Heat shock protein Hsp15 from Alphaproteobacteria posed a mixed chemical problem: at the site considered here, nonpolar side chains on beta strands lay among arginines, lysines and exposed backbone. A binder had to cover the greasy surface without leaving buried polar groups unpaired.

Target sequence: MAEERQRIDKWLWFARVVKTRPLAQALAESGKVRVNGRKIDAAAQPVRIGDVLTIGIAGRVRILEVAGFAERRGSHPEAIRLYVDRSPTPEPAPEDEES

Starting nanobody: EVQLVESGGGLVQAGGSLRLFCAASGFTVSNALMAWLRQAPGKRREWVAYIIDDDMIDYADSVRDRFTISRDNAKNTVSLQMNSLKPEDTAIYFCAAPERYDFRIPSFIKLFEHWGQGTQVTVSS

Backbone model:
Amino acid sequence: MAEERQRIDKWLWFARVVKTRPLAQALAESGKVRVNGRKIDAAAQPVRIGDVLTIGIAGRVRILEVAGFAERRGSHPEAIRLYVDRSPTPEPAPEDEES
Amino acid sequence: EVQLVESGGGLVQAGGSLRLFCAASGFTVSNALMAWLRQAPGKRREWVAYIIDDDMIDYADSVRDRFTISRDNAKNTVSLQMNSLKPEDTAIYFCAAPERYDFRIPSFIKLFEHWGQGTQVTVSS
């Protein structure tokens, strides 16, 4: 198994954040992506497990923690396993062990 | 040191508009994550809108297309334009900012360490 990094453009496409690989590249280069709070501008920027991505797309902001890598663009259930969605929700959970 | 002060709340009829303001001191809003949250009676506090840089803005689905967050760097303020108000928008509205920019915290609301005292918005039917 290779070490724990992948180009952000591949990752965005495999995670189904965008519909096509060229859109993944354009998004990564658009200035609308941050990795752990730092704005990035290169499609080849590596990401690692645990990195938190902040992504401005389609008038929304998605906040995704990298949880895995894929070798291809799989199904939607496979894609959602590549991240933990930390985007805000309107209602917080009733219990919050982290306080 | 950091202070956030909300203003602009009031009573308005359904379909009306209000503009809320958040004056910040002790830091500069131009490069900060800033958010508006609200708490209706008997409900938990929920986020409404937030801004990261001028081009990364998001809204809760219930207010999308009706509310607009913006910032005024010259006045060091963030504002929330609220149009087409509904009775369910009735709440205390809070301006908030995190101590630092870190989305790894499990709850988005717990990310915010600095809060204003809030401004009441009441929308009558």
């Amino acid at each position: 198994m290779a070490e724990e990094r992948q180009r952000i453009d591949k990752w965005l496409w495999f995670a189904r954040v965008v519909k096509t690989r060229p859109l993944a590249q354009a998004l990564a280069e658009s200035g609308k992506v941050r990795v752990n709070g730092r704005k990035i501008d290169a499609a080849a920027q590596p990401v690692r497990i645990g990195d938190v991505l902040t992504i401005g797309i389609a008038g929304r902001v998605r906040i995704l923690e990298v949880a895995g890598f894929a070798e291809r663009r799989g199904s939607h259930p496979e894609a959602i396993r590549l991240y933990v969605d930390r985007s805000p929700t309107p209602e917080p959970a009733p219990e919050d062990e982290e306080s | 040191e950091v202070q956030l002060v909300e203003s602009g709340g009031g009573l308005v009829q359904a379909g009306g508009s209000l503009r809320l303001f958040c004056a910040a001191s002790g830091f500069t809003v131009s490069n900060a994550l800033m958010a508006w949250l609200r708490q209706a009676p008997g409900k938990r506090r929920e986020w409404v809108a937030y801004i990261i840089d001028d081009d990364m803005i998001d809204y809760a689905d219930s207010v999308r297309d009706r509310f607009t967050i913006s910032r005024d760097n010259a006045k060091n303020t963030v504002s929330l334009q609220m149009n087409s108000l509904k009775p369910e928008d009735t709440a205390i509205y809070f301006c908030a900012a995190p101590e630092r920019y870190d989305f790894r915290i499990p709850s988005f609301i717990k990310l915010f360490e600095h809060w204003g005292q809030g401004t009441q918005v009441t929308v009558s039917s």

All structures and outcomes came from computational prediction, not measurement. Numbering is sequential along each chain, and residues belong to the binder unless assigned to the target.

## Round 1: Ile57 and Tyr101

The edits were Ile57 to Phe in CDR2 and Tyr101 to Phe in CDR3. Ile57 had grazed target Gly59, Arg60 and Val61, while Tyr101 lay against target Arg34 and Gly37. Carrying both, the binder was predicted to bind like the start, which remained the running best. Phe101 kept only the glycine contact, suggesting that the hydroxyl contributed little.

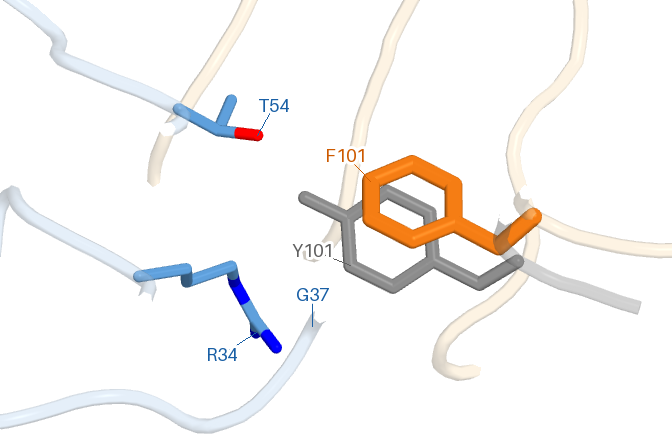
Tyr101 to Phe, with the old side chain gray, the new one orange, and target Arg34, Gly37 and Thr54 blue. Here and below, any dashes link polar atoms that lie close in one sampled model; only those that persist from model to model count as bonds in the text.

## Round 2: Arg104 and Pro106

CDR3 received Arg104 to Tyr and Pro106 to Lys. Arg104 had hydrogen-bonded to target Asn36 and rested on target Val52, while Pro106 brushed target Arg86. Next to the running best, this variant was predicted to bind worse. Its placement was too uncertain to show why.

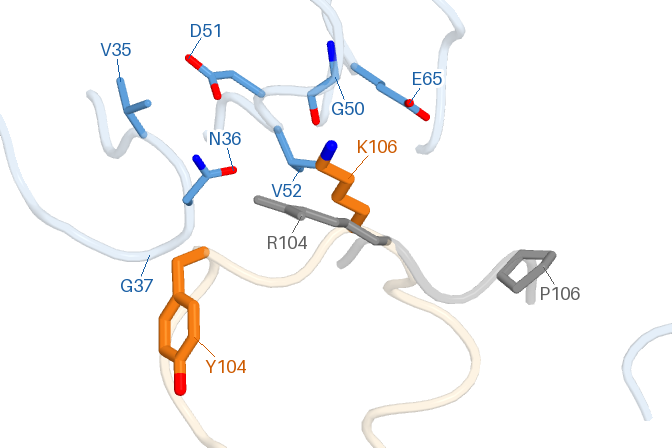
Arg104 to Tyr and Pro106 to Lys, laid onto the earlier pose beside target Asn36 and Val52.

## Round 3: Asp58 and Arg104

Asp58 to Gln accompanied Arg104 to His. In CDR2, Asp58 had formed a salt bridge with target Arg60 and a hydrogen bond to the backbone of target Val61. The modelled interaction suffered greatly, and no reliable pose emerged. Lost charge pairing was plausible, though either edit could have contributed.

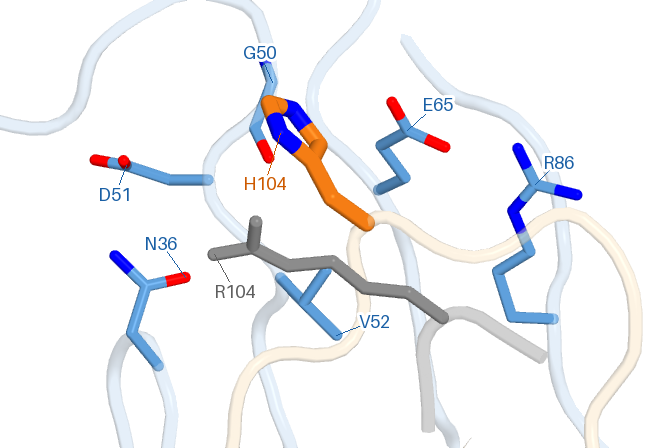
Arg104 to His near target Asn36, Val52 and Glu65.

## Round 4: Asp58

Asp58 to Lys reversed the charge facing target Arg60. Carrying it, the binder was expected to bind far worse than the running best. It could not be placed confidently, but repulsion probably replaced the salt bridge.

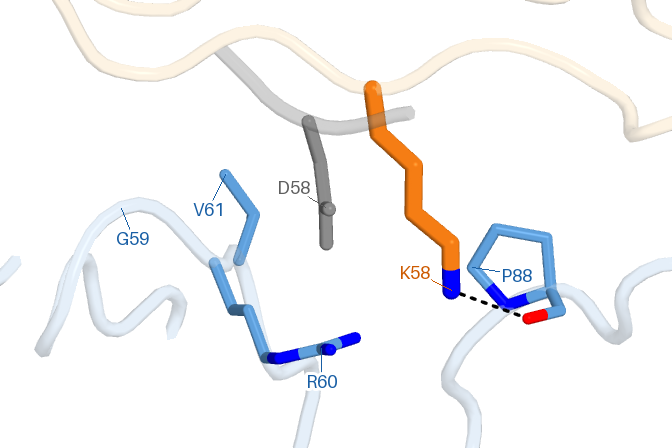
Asp58 to Lys near target Arg60 and Val61.

## Round 5: Lys110

Lys110 to Gln changed a CDR3 residue that just reached target Asp96. Next to the running best, the variant was predicted to bind equally well. Gln110 had no lasting partner, so the old contact seemed dispensable.

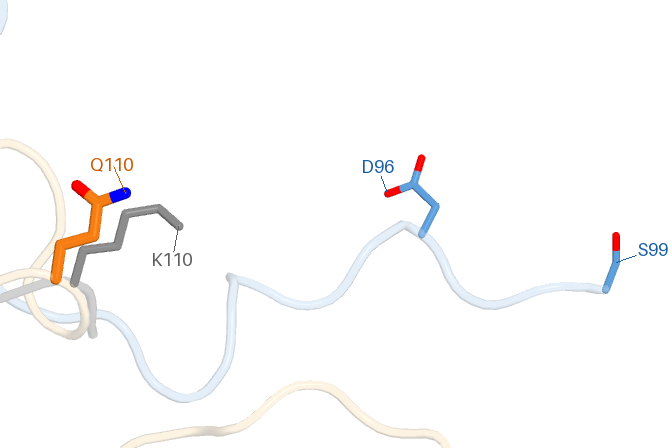
Lys110 to Gln with target Asp96 and Ser99.

## Round 6: Met56

Met56 to Leu altered a CDR2 residue nestled against target Lys32, Thr54, Ile55 and Val61. The computed interaction benefited, and this variant replaced the start as the running best. Leu56 lay against target Lys32, Arg34 and Thr54. Being nonpolar but less flexible, leucine may have cost less to hold in place.

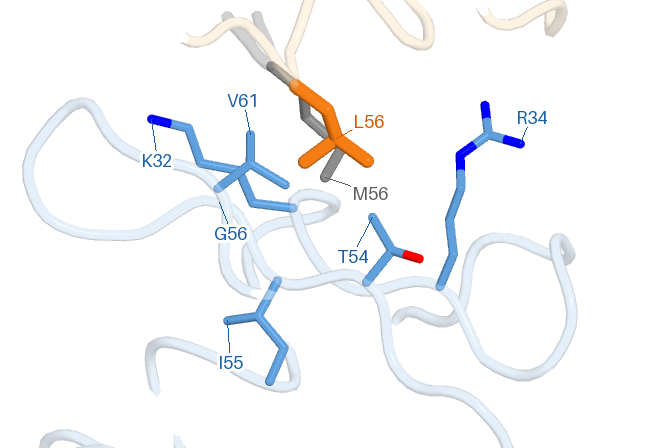
Met56 to Leu among target Lys32, Arg34, Thr54 and Val61.

## Round 7: Asp53 and Tyr101

Asp53 to Ile in CDR2 came with Tyr101 to Phe. Asp53 had formed a salt bridge with target Arg34, and Tyr101 covered target Gly37. Carrying both, the binder was predicted to bind worse than the running best. Ile53 only skimmed that arginine, Leu56 stopped packing against it, and Phe101 had no persistent contact. Since Phe101 was tolerated earlier, the missing salt bridge was the likelier cause.

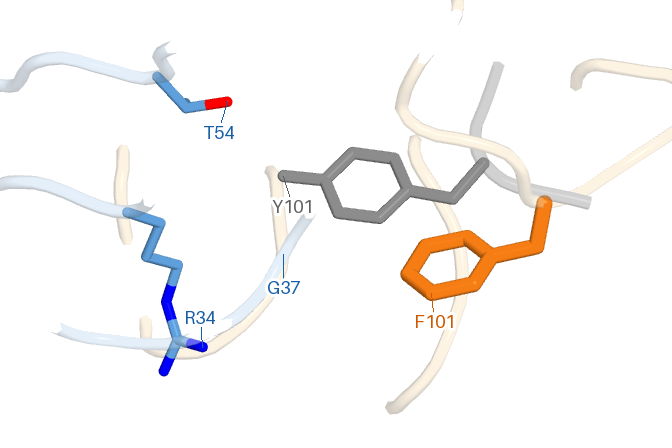
Tyr101 to Phe near target Arg34, Gly37 and Thr54.

## Round 8: Pro106

Pro106 to Arg replaced a residue now without steady target contact. Next to the running best, the variant had similar predicted binding. Arg106 found no stable partner either, which probably explained the tolerance.

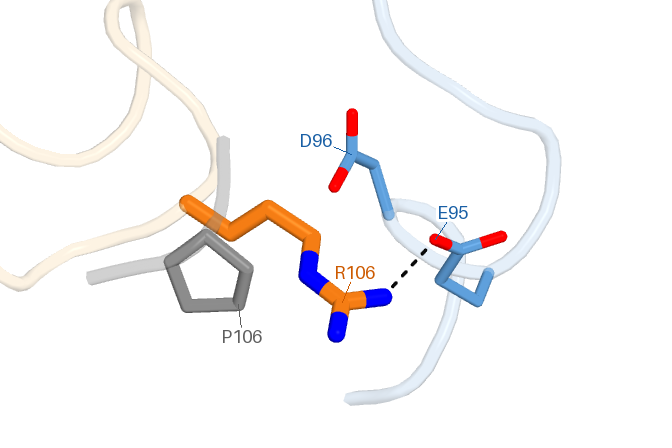
Pro106 to Arg with target Glu95 and Asp96.

## Round 9: Tyr50 and Leu56

CDR2 received Tyr50 to Ile and Leu56 to Asp. Tyr50 had covered target Val61 and Pro88, while Leu56 met target Lys32, Arg34 and Thr54. The modelled interaction suffered severely, leaving no trustworthy pose. Removing an aromatic ring or forcing a carboxylate into a packed position could each have been costly.

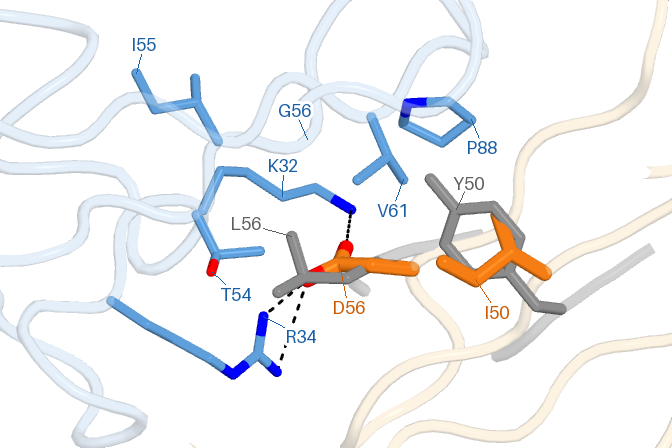
Tyr50 to Ile and Leu56 to Asp near target Thr54, Val61 and Pro88.

## Round 10: Ile57 and Arg104

Ile57 to Met, at a lightly touching position, accompanied Arg104 to His. Arg104 now hydrogen-bonded to the backbone of target Gly50 and leaned on target Val52. Carrying both, the binder was expected to bind worse than the running best. Met57 still touched only lightly, while His104 kept the packing but lost the hydrogen bond, perhaps through its shorter reach.

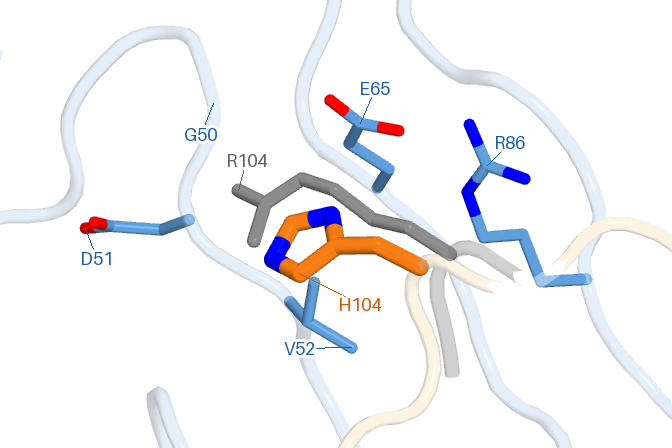
Arg104 to His near target Gly50, Val52 and Glu65.

## Round 11: Phe103

Phe103 to Asp replaced a CDR3 ring resting on target Val52 and Ile63. Next to the running best, the variant was predicted to bind far worse. No dependable pose remained. Presumably these nonpolar strand residues could not compensate a carboxylate for shedding its water.

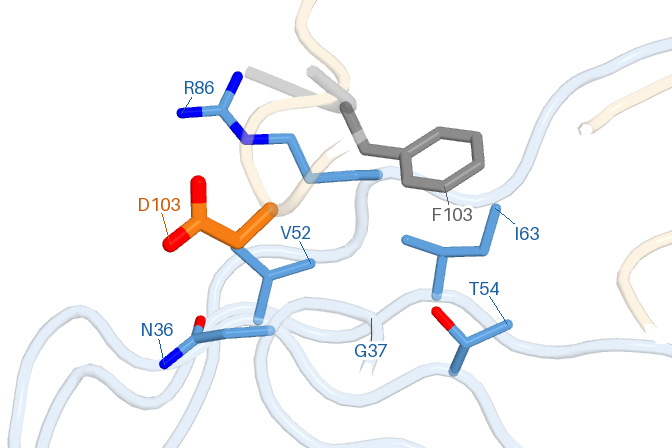
Phe103 to Asp, laid onto the earlier pose beside target Val52 and Ile63.

## Round 12: Asp58

Asp58 to Asn neutralized the partner of target Arg60 while nearly preserving its shape. The computed interaction suffered greatly. Asn58 still met target Val61, but both the salt bridge and the backbone hydrogen bond vanished. Together with the Gln and Lys variants, this pointed to a need for the carboxylate itself.

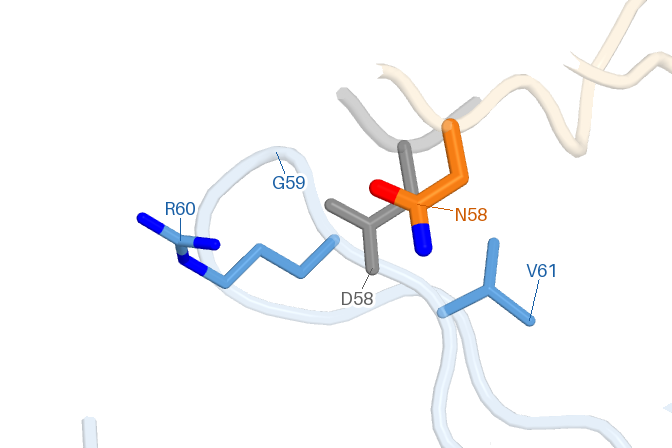
Asp58 to Asn near target Gly59, Arg60 and Val61.

## Round 13: Asp55 and Arg100

Asp55 to Asn in CDR2 came with Arg100 to Asn in CDR3. Asp55 had formed a salt bridge with target Lys39, whereas Arg100 had no regular target partner. Carrying both, the binder was predicted to bind better and became the running best. Asn55 hydrogen-bonded to the backbone of target Gly31 and lay against target Lys32, while Leu56 traded that lysine for target Ile55 and Val61. This rearrangement may have helped, although Asn100, still without steady contact, could have acted indirectly.

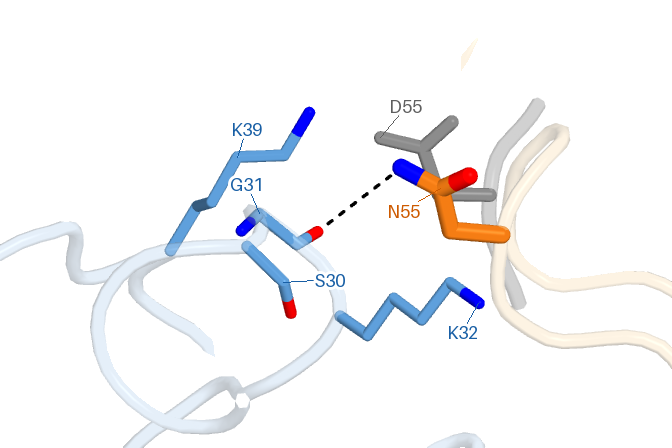
Asp55 to Asn near target Gly31, Lys32 and Lys39.

## Round 14: Pro106 and Phe108

CDR3 received Pro106 to Ile and Phe108 to Arg. Of the two, only Phe108 had a steady partner, target Pro88. Next to the running best, the variant was predicted to bind far worse. The pose shifted: Ile106 met target Ile63, but neither Arg108 nor framework Trp47 held the target proline. Losing aromatic cover there was a plausible cause.

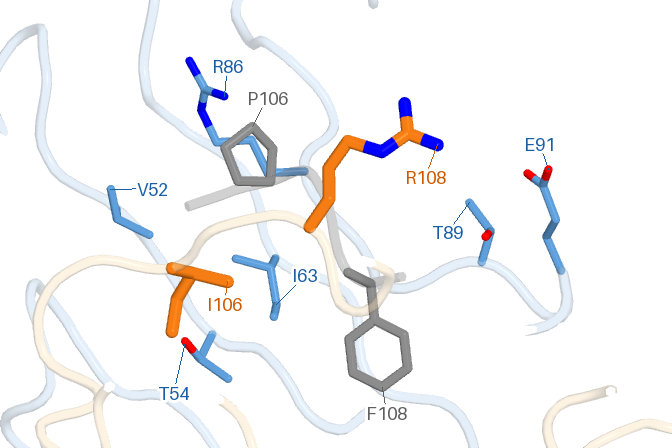
Pro106 to Ile and Phe108 to Arg near target Ile63 and Thr89, with the old binder laid onto the new pose.

## Round 15: Asp54 and Pro98

Asp54 to Glu in CDR2 and Pro98 to Ala in CDR3 changed residues lacking consistent target contacts. The modelled interaction benefited greatly, and both edits entered the running best. Glu54 only grazed target Lys39, and Ala98 gained no partner. The contacts neither explained the gain nor singled out either edit.

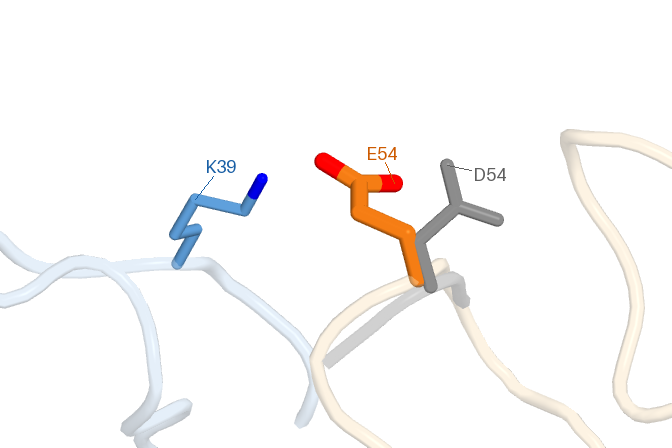
Asp54 to Glu near target Lys39.

## Round 16: Asp53 and Phe103

Asp53 to Leu replaced the partner of target Arg34, and Phe103 to Leu the ring over target Val52 and Ile63. Carrying both, the binder was expected to bind far worse than the running best. Its pose was uncertain, but a lost salt bridge and reduced nonpolar cover may have compounded each other.

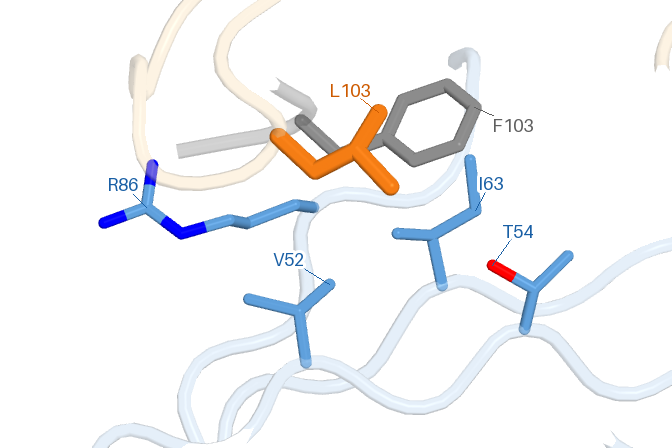
Phe103 to Leu near target Val52 and Ile63.

## Round 17: Ile57 and Asp58

Ile57 to Leu accompanied Asp58 to Lys. Ile57 had brushed target Gly59, Arg60 and Val61, while Asp58 pressed against the latter two and hydrogen-bonded to the valine backbone. Next to the running best, the variant had far weaker predicted binding. Both new residues merely grazed that valine, and Asn55 and framework Arg64 lost their hydrogen bonds to the target backbone. Round 4 suggested that Lys58 was enough to explain this.

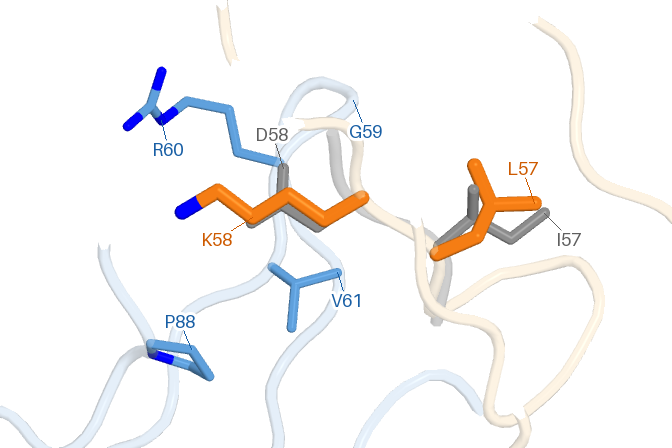
Ile57 to Leu and Asp58 to Lys near target Arg60 and Val61.

## Round 18: Ile52 and Asn55

CDR2 received Ile52 to Tyr and Asn55 to Trp. Ile52 had rested on target Arg34, and Asn55 engaged target Gly31 and Lys32. The computed interaction suffered severely. Those contacts survived, though Leu56 lost target Ile55. Crowding was possible, but the contacts did not explain so large a loss.

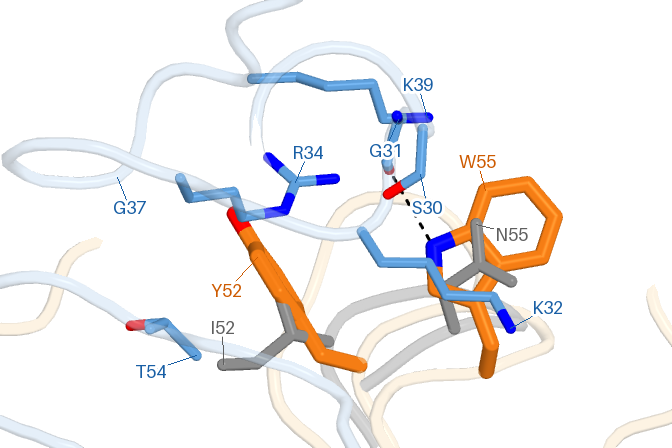
Ile52 to Tyr and Asn55 to Trp near target Gly31, Lys32 and Arg34.

## The design and its site

The overall best came from round 15 and was predicted to bind far better than the start, with a confidently modelled interface. It carried Asp54 to Glu, Asp55 to Asn, Met56 to Leu, Pro98 to Ala and Arg100 to Asn.

Final sequence: EVQLVESGGGLVQAGGSLRLFCAASGFTVSNALMAWLRQAPGKRREWVAYIIDENLIDYADSVRDRFTISRDNAKNTVSLQMNSLKPEDTAIYFCAAAENYDFRIPSFIKLFEHWGQGTQVTVSS

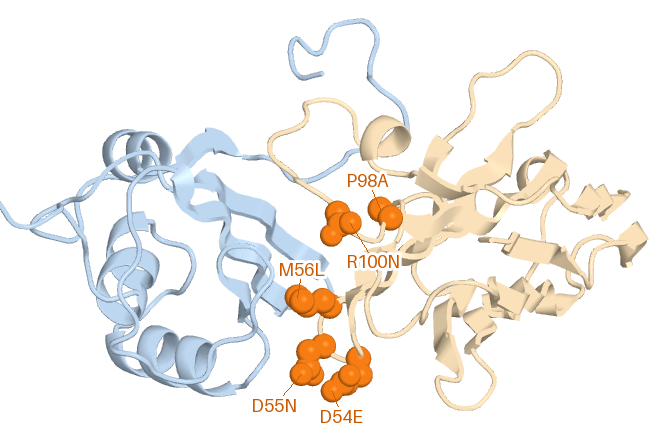
The final complex, with the target pale blue, the binder pale orange and side chains differing from the start as orange spheres.

The predictions favored precisely placed carboxylates: Asp58 beside target Arg60 and the backbone of target Val61, and probably Asp53 against target Arg34. They also favored nonpolar cover, with Leu56 on target Thr54, Ile55 and Val61, and Phe103 on target Val52 and Ile63.

Paired edits gave less direct support for aromatic Tyr50 and Phe108 around target Pro88, a long Arg104 over target Val52, and a compact, neutral Asn55 at target Gly31. Asn55 was favored only in company with Asn100, and Glu54 with Ala98, so each pair was best kept together.

Above all, the predictions argued against neutralizing or reversing Asp58, putting charge into the nonpolar packing positions, or installing large rings at both 52 and 55.